Researcher: The target is a gamma-butyrobetaine hydroxylase-like N-terminal domain-containing protein.

Target sequence: MQTPTNINLNKVKTLLTITFDKIDYPLSAEYLRVYSPSAEVVGHGKGQEILQLNKKNVTILRIQPTGNYAVILFFSDNHDSGIYSWSHLHKLALNHDKLWHKYLQRLKDAGHTYPQL

Starting nanobody, numbered sequentially along the chain: QVQLQESGGGLVQAGGSLRLSCAASGSSLSIPNVGWYRQAPGKQRELVAHSTFYGKTEYADSVKGRFTISRDNAKNTVYLQMNSLKPEDTAVYYCNALFFEDITTIKFYWGQGTQVTVSS

The predicted pose of the binder on its target:
């Protein structure tokens, strides 16, 4: 398991940059919010993930370490129940493009359009 | 700029004991979140024990009951007491701490490691 060497939140609180093995991975607050590991997002069983809507403007208000292995992210929409382990963050960083496109496809399949035109 | 220095490693017979120390310098703050990790040859680094700023401790199943993490905040030092050592405990042991640089930045610090070798 790799641990990060740095976590930095930008001034406007929209971008969390996490550093693994000297590589910086910029992760948006929206991306982290829609892939929160909390039960409100992952649901109550396999295949029960709950599609997160209207998170484009979410920011990260603060970051709280939990143990030596994770952080809690406090989001501007009052979501604070997700514990982001280093392994979860690493997975999100390495798979960003795949997971982001999967989220956009889930929105489209549910009849929502990502606000872009 | 925080520096962590491990000490107390060495060669010990199976069933023996060692106490590792991790001394922090370069900060007036107590070490809030500390982990002891180990890495055996050809294996990935694994968490062995950690201590939170509330004093809660947790241990890997493989060391539970044999290892104890403790701290001396006056000396800015964290200890790992290792009892009933087994050859499987042979590894380089590292301490890790995380510190807030400010409310938006968390820095992670690692010691250089100390070798523990347990002979059968």
């Amino acid at each position: 398991m790799q641990t990060p060497t740095n976590i930095n939140l930008n001034k406007v609180k929209t971008l969390l940059t996490i550093t693994f093995d000297k590589i910086d991975y910029p992760l948006s607050a929206e991306y982290l919010r829609v892939y929160s590991p909390s039960a409100e997002v992952v649901g109550h069983g396999k295949g029960q993930e709950i599609l997160q809507l209207n998170k484009k403007n979410v920011t990260i208000l603060r970051i709280q370490p939990t143990g030596n292995y994770a952080v809690i992210l406090f989001f501007s929409d009052n979501h604070d129940s997700g514990i982001y382990s280093w392994s979860h963050l690493h997975k999100l960083a390495l798979n960003h493009d795949k997971l982001w496109h999967k989220y956009l496809q889930r929105l489209k399949d549910a009849g929502h359009t990502y606000p872009q035109l | 700029q925080v520096q962590l220095q491990e000490s107390g490693g060495g060669l010990v017979q199976a069933g023996g004991s060692l106490r590792l120390s991790c001394a922090a310098s370069g900060s007036s703050l107590s070490i809030p979140n500390v982990g002891w990790y180990r890495q055996a040859p050809g294996k990935q680094r694994e968490l062995v024990a950690h201590s939170t700023f509330y004093g809660k401790t947790e241990y890997a199943d493989s060391v539970k009951g044999r290892f104890t993490i403790s701290r001396d905040n006056a000396k800015n030092t964290v200890y790992l007491q290792m009892n009933s050592l087994k050859p499987e405990d042979t590894a380089v042991y590292y301490c890790n701490a995380l510190f807030f640089e400010d409310i938006t930045t968390i820095k992670f610090y690692w010691g250089q490691g100390t070798q523990v070798t347990v002979s059968s």

Modeller: Every structure and binding outcome discussed here is a computational prediction, not a measurement.

Researcher: The first mutant has I31K in the nanobody's CDR1, with I106V and F108I in CDR3. What do the old residues touch, and how does it fare?

Modeller: The starting design has no reliable placement on the target, so their contacts are unknown. The mutant is predicted to bind better and becomes the current lead. V106 forms backbone hydrogen bonding with target I7 and rests against I63 and P65. I108 pairs its backbone with target T5 and nestles against P4, T5 and W86, while K31 makes no lasting contact. CDR3 appears to extend the target's sheet, which would suit strand-favoring valine and isoleucine, though no single replacement can be credited.

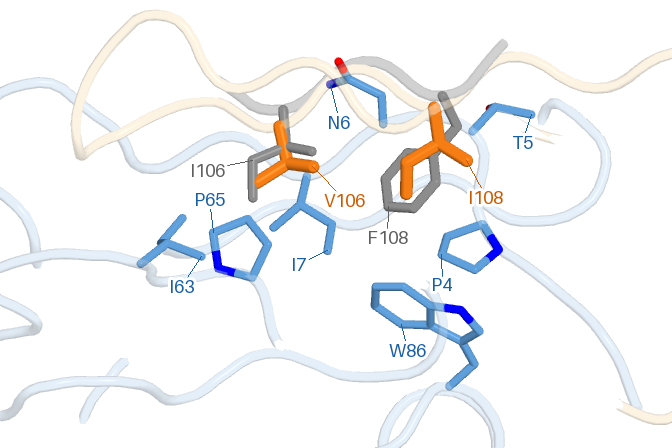
F108I and I106V near target T5, I7, I63 and W86, with old side chains gray, new ones orange and target residues blue. Each close-up shows one of several predicted models, with close polar atoms joined by dashes; only those that persist from model to model count as bonds in the text.

Researcher: What about L98R with V106L, both in CDR3?

Modeller: L98 lies against target N68 and W86, and V106 sits beside I7, I63 and P65. The pair is predicted to be severely damaging, and no reliable binding arrangement remains. Arginine may bring a charge into a partly greasy site, or leucine may fit the strand poorly.

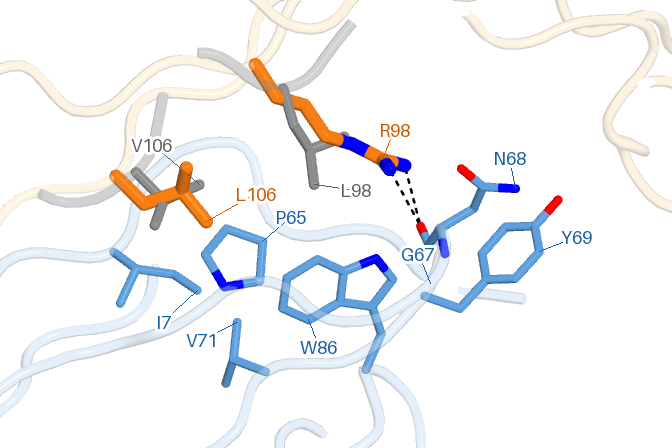
V106L and L98R with target I7, P65, N68 and W86.

Researcher: And F53R in CDR2?

Modeller: F53 has no persistent contact with the target. Predicted affinity is higher, so this mutant becomes the current lead. R53 also stays clear of the target, and the contacts do not explain the gain.

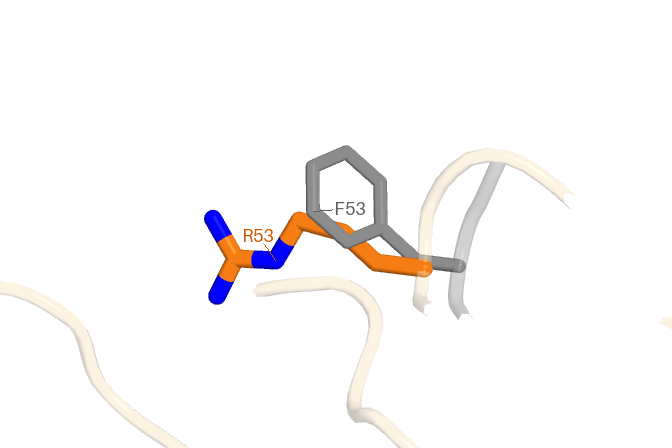
F53R, with no target residue near enough to be drawn.

Researcher: What happens with G35D in CDR1 plus L98F?

Modeller: G35 just grazes target N68, while L98 meets N68 and W86. This mutant is predicted to bind far worse, with no dependable placement. Both replacements add bulk near target N68, so crowding is plausible, and the aspartate could also bury a charge.

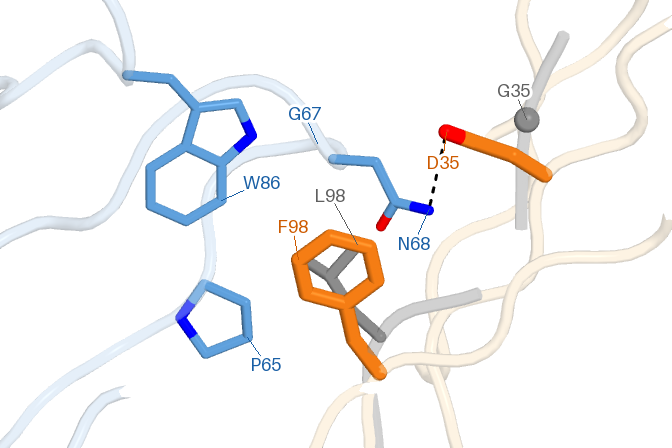
L98F and G35D beside target P65, G67, N68 and W86.

Researcher: How do N96D and I103V in CDR3 compare with the current lead?

Modeller: N96 touches and hydrogen-bonds to target N68. I103 leans on target R62 and pairs its backbone with I63. Together the replacements are predicted to be advantageous, and both are carried forward. D96 and V103 keep those contacts. Nanobody L98 gains target P65, while V106 loses it and K107 loses its hydrogen bond to target N6. Aspartate might accept a hydrogen bond from N68 more strongly, but the contacts show no clear cause.

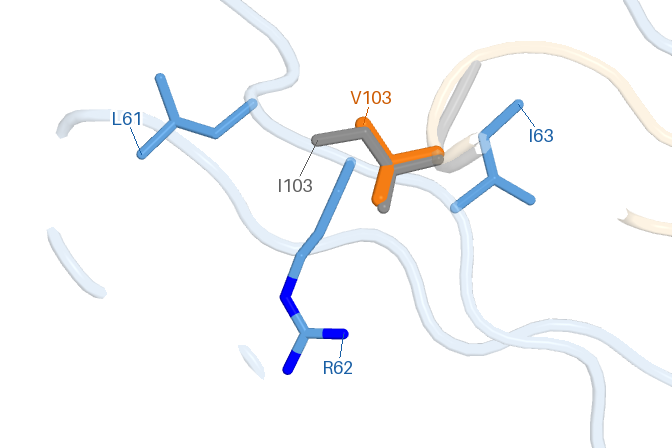
I103V next to target L61, R62 and I63.

Researcher: Consider D96E, L98I and F100Q, all in CDR3.

Modeller: D96 bonds to target N68, L98 touches P65, N68 and W86, and F100 covers P65. The combination is predicted to diminish binding. E96 keeps the hydrogen bond but loses the close packing, and I98 no longer reaches target W86. Q100 stays by target P65 and adds a hydrogen bond to the I63 backbone. Nanobody V106 and K107 gain contacts, but L47, T105 and W110 lose theirs with target Y69, N8 and P4, respectively. A looser fit around N68 and W86 may outweigh the additions.

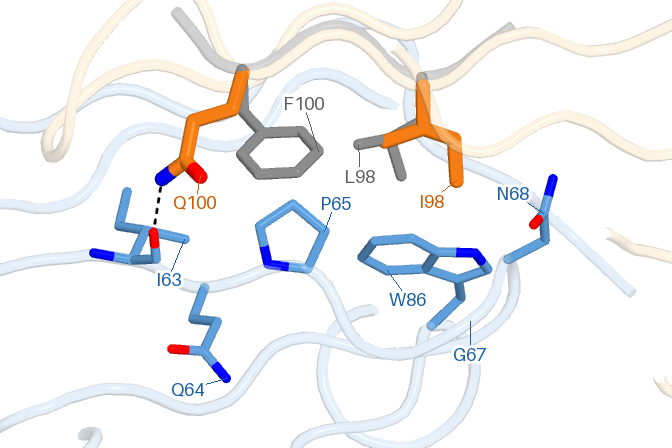
L98I and F100Q among target I63, P65, N68 and W86.

Researcher: What does F99Y do in that loop?

Modeller: F99 does not consistently touch the target. The replacement is predicted to be tolerated, with essentially no change, and the current lead keeps F99. Y99 makes no stable contact either, so its hydroxyl presumably has nothing on the target to engage.

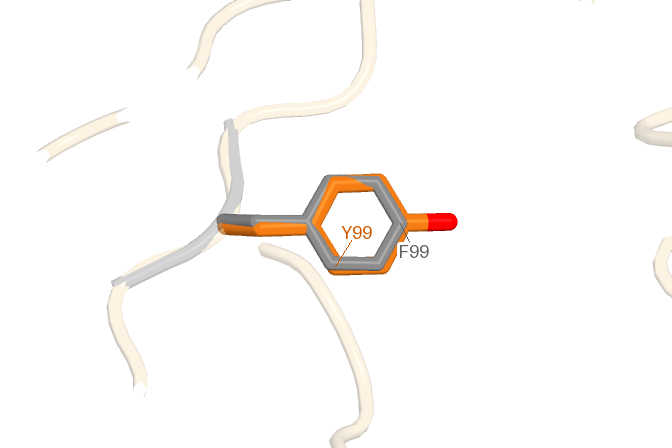
F99Y, with no target residue close enough to show.

Researcher: Take P32A in CDR1 with F100A and T105I in CDR3.

Modeller: P32 has no regular target contact, F100 rests on target P65, and T105 hydrogen-bonds to target N8. These replacements are predicted to boost binding, and the mutant becomes the current lead. A32 remains out of contact, and A100 still meets target P65. I105 only brushes target N6, I7, N8 and I63, while V106 gains contact with I63. Neither the ring at 100 nor the hydrogen bond at 105 seems essential. The loop may settle more comfortably, although the individual contributions are unknown.

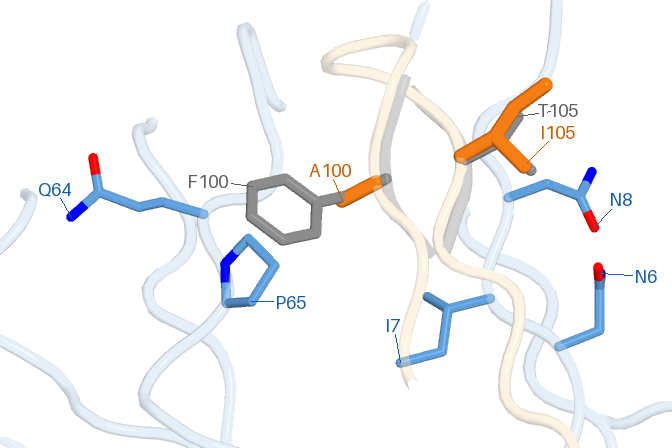
T105I and F100A near target N6, I7, N8 and P65.

Researcher: What about D96E alone?

Modeller: D96 sits against target N68 and hydrogen-bonds to it. Predicted affinity is much lower with glutamate. E96 retains both interactions, yet nanobody N33, L47 and L98 lose packing against target G67, Y69 and N68, respectively. The charge is unchanged, so the extra methylene probably pushes this target loop away from its other partners. It may also have contributed to the decline in the earlier mutant containing E96.

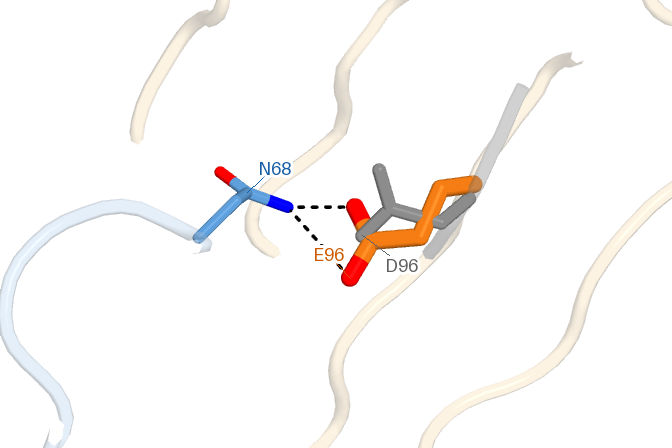
D96E beside target N68.

Researcher: How does a mutant with L98N, A100V and V103I fare?

Modeller: L98 contacts target P65, N68 and W86, A100 touches P65, and V103 lies along R62 and I63. It is predicted to bind much worse. N98 keeps target P65 and hydrogen-bonds to the G67 backbone, but gives up N68 and W86. V100 and I103 preserve the contacts at their positions. Nanobody N33 loses its backbone bond to target N68, while V106 and I108 gain some packing. Losing leucine's nonpolar contact is a likely cost, though the other replacements may share responsibility.

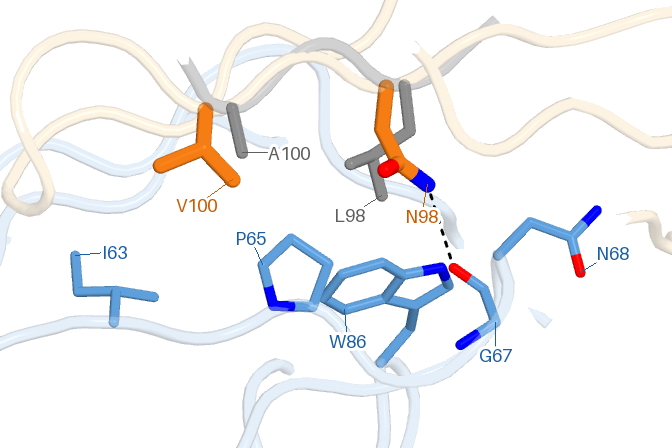
L98N and A100V with target P65, G67, N68 and W86.

Researcher: And N33Y in CDR1, together with T104R and I105L in CDR3?

Modeller: N33 touches target G67 and hydrogen-bonds to its backbone, while its own backbone bonds to N68. T104 touches and pairs backbones with target L9, and I105 skims N6 through N8 and I63. The set is predicted to be very damaging. Y33 lies against target P65 and G67 and keeps the N68 bond, but loses the one to G67. R104 keeps its pairing, adds a bond to the L9 backbone and reaches target K11 and K13, while L105 settles against N8. The lost hydrogen bond, or repulsion between arginine and those lysines, could outweigh the new contacts.

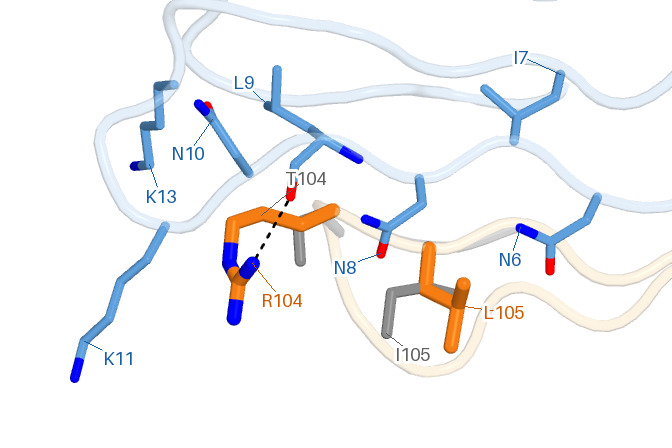
T104R and I105L alongside target N8, L9, K11 and K13.

Researcher: What comes of N33T with L98I?

Modeller: N33 bonds to target G67 and N68, and L98 bridges P65, N68 and W86. Predicted affinity is lower. T33 still touches G67 but loses its hydrogen bonds, and I98 again misses W86. Nanobody Y37 and A49 gain contacts with target N68, and V106 with P65, apparently without compensating. Both new side chains branch close to the backbone, which may deny them the reach of the originals.

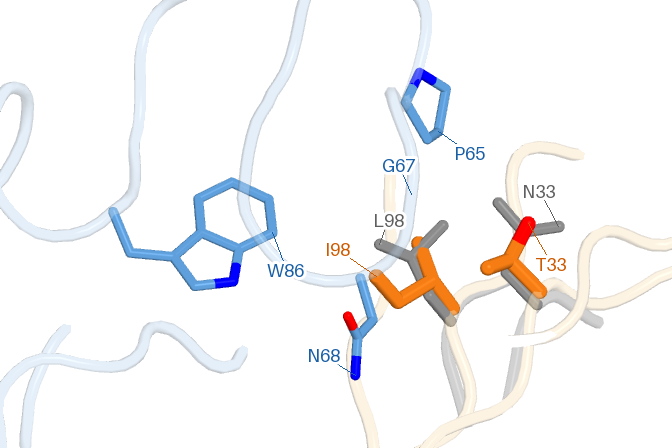
L98I and N33T near target P65, G67, N68 and W86.

Researcher: Suppose the replacements are N33S, K107R and I108W.

Modeller: N33 holds target G67 and N68, and K107 in CDR3 hydrogen-bonds to target N6 in the current lead. I108 fits against target P4, T5 and W86, pairing backbones with T5. This mutant is predicted to diminish binding sharply, and its position on the target becomes uncertain. Tryptophan may be too large for the isoleucine's niche, and serine may not reach G67, but their effects cannot be separated from that of R107.

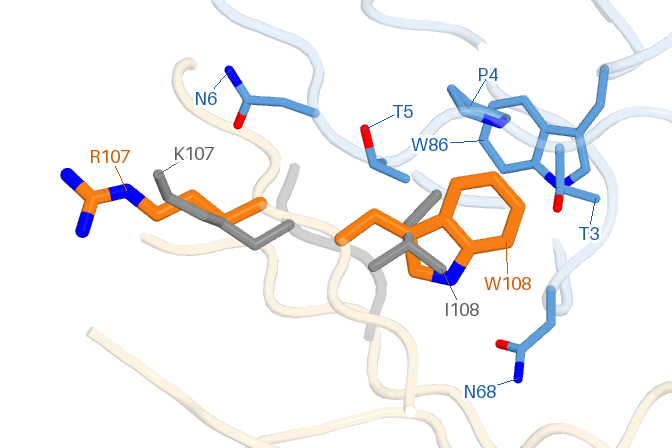
I108W and K107R with target P4, T5, N6 and W86.

Researcher: What about N33Q, G35N and K107Y?

Modeller: N33 and G35 sit by the target's G67 and N68 loop, and K107 bonds to target N6. The mutant is predicted to bind far worse, with no trustworthy docked arrangement. Glutamine and asparagine both enlarge CDR1 side chains near that loop and may crowd it. Tyrosine may also disrupt the bond to N6.

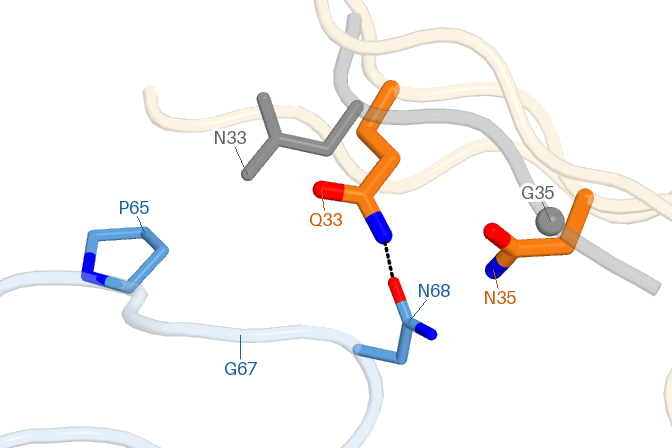
N33Q and G35N beside target P65, G67 and N68.

Researcher: How do V106F and K107R behave together?

Modeller: V106 pairs backbones with target I7 and touches I63, next to the bond from K107 to target N6. Predicted affinity is far lower. F106 keeps the pairing and presses against target I7, I63 and P65, while R107 only grazes T5 and N6. Nanobody H50 and L98 lose packing with target N68, and A100 with P65. The ring may wedge the surfaces apart, though the lost N6 bond could matter too.

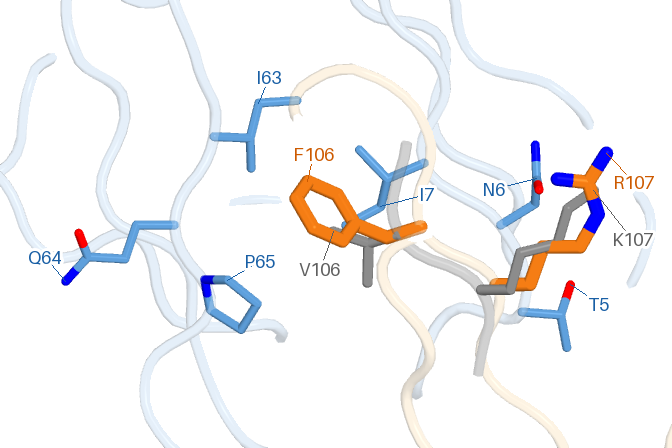
V106F and K107R among target N6, I7, I63 and P65.

Researcher: And V106Q by itself?

Modeller: V106 lies between its backbone partner, target I7, and the hydrophobic I63. Glutamine is predicted to be highly damaging, leaving no credible binding arrangement. A longer, polar side chain probably suits this nonpolar site poorly. Mutants containing leucine or phenylalanine here also fall far behind, which is consistent with a need for something compact as well as hydrophobic.

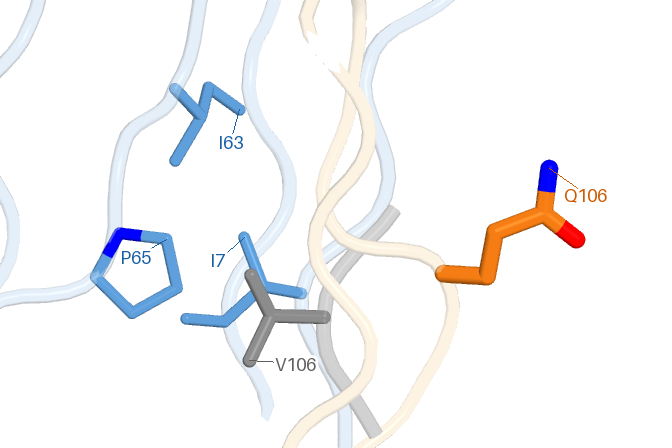
V106Q near target I7, I63 and P65.

Researcher: Which design comes out best overall?

Modeller: It is the lead carrying I31K, P32A, F53R, N96D, F100A, I103V, T105I, I106V and F108I. It is predicted to bind far better than the start, with a confidently modelled interface.

Final sequence: QVQLQESGGGLVQAGGSLRLSCAASGSSLSKANVGWYRQAPGKQRELVAHSTRYGKTEYADSVKGRFTISRDNAKNTVYLQMNSLKPEDTAVYYCDALFAEDVTIVKIYWGQGTQVTVSS

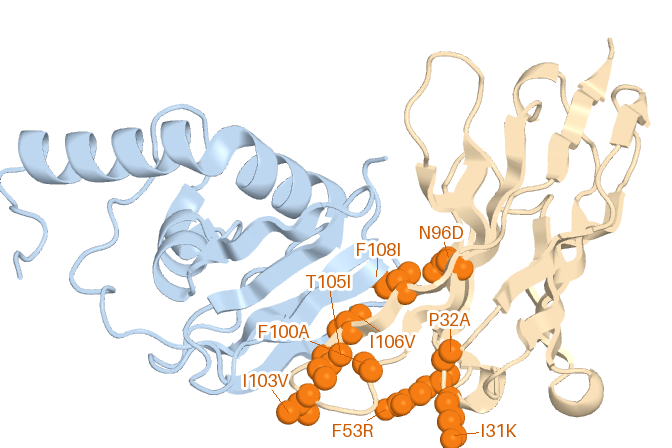
The whole final complex, with the target pale blue, the nanobody pale orange and side chains that differ from the start as orange spheres.

Researcher: What does this target want from a binder?

Modeller: The predictions favor a CDR3 that pairs backbones with the target's strands: nanobody V103 with target I63, T104 with L9, V106 with I7 and I108 with T5. They favor compact, branched hydrophobic side chains at nanobody 106 and 108, lysine at 107 to reach target N6, and leucine at 98 to span target P65, N68 and W86. Alanine at 100 is enough to meet P65.

Around target G67 and N68, they favor short polar partners, namely nanobody N33 and D96, with glycine leaving room at 35. Nanobody H50 and framework residues Y37, L47 and W110 complete the grip on that loop and the target's N-terminal stretch.

The clearest things to avoid are lengthening D96 to glutamate and putting polar glutamine at 106. Evidence from combined replacements also argues against extra bulk at 35, 106 or 108, against replacing N33, L98 or K107, and against positive charge at 104 near the target's lysines.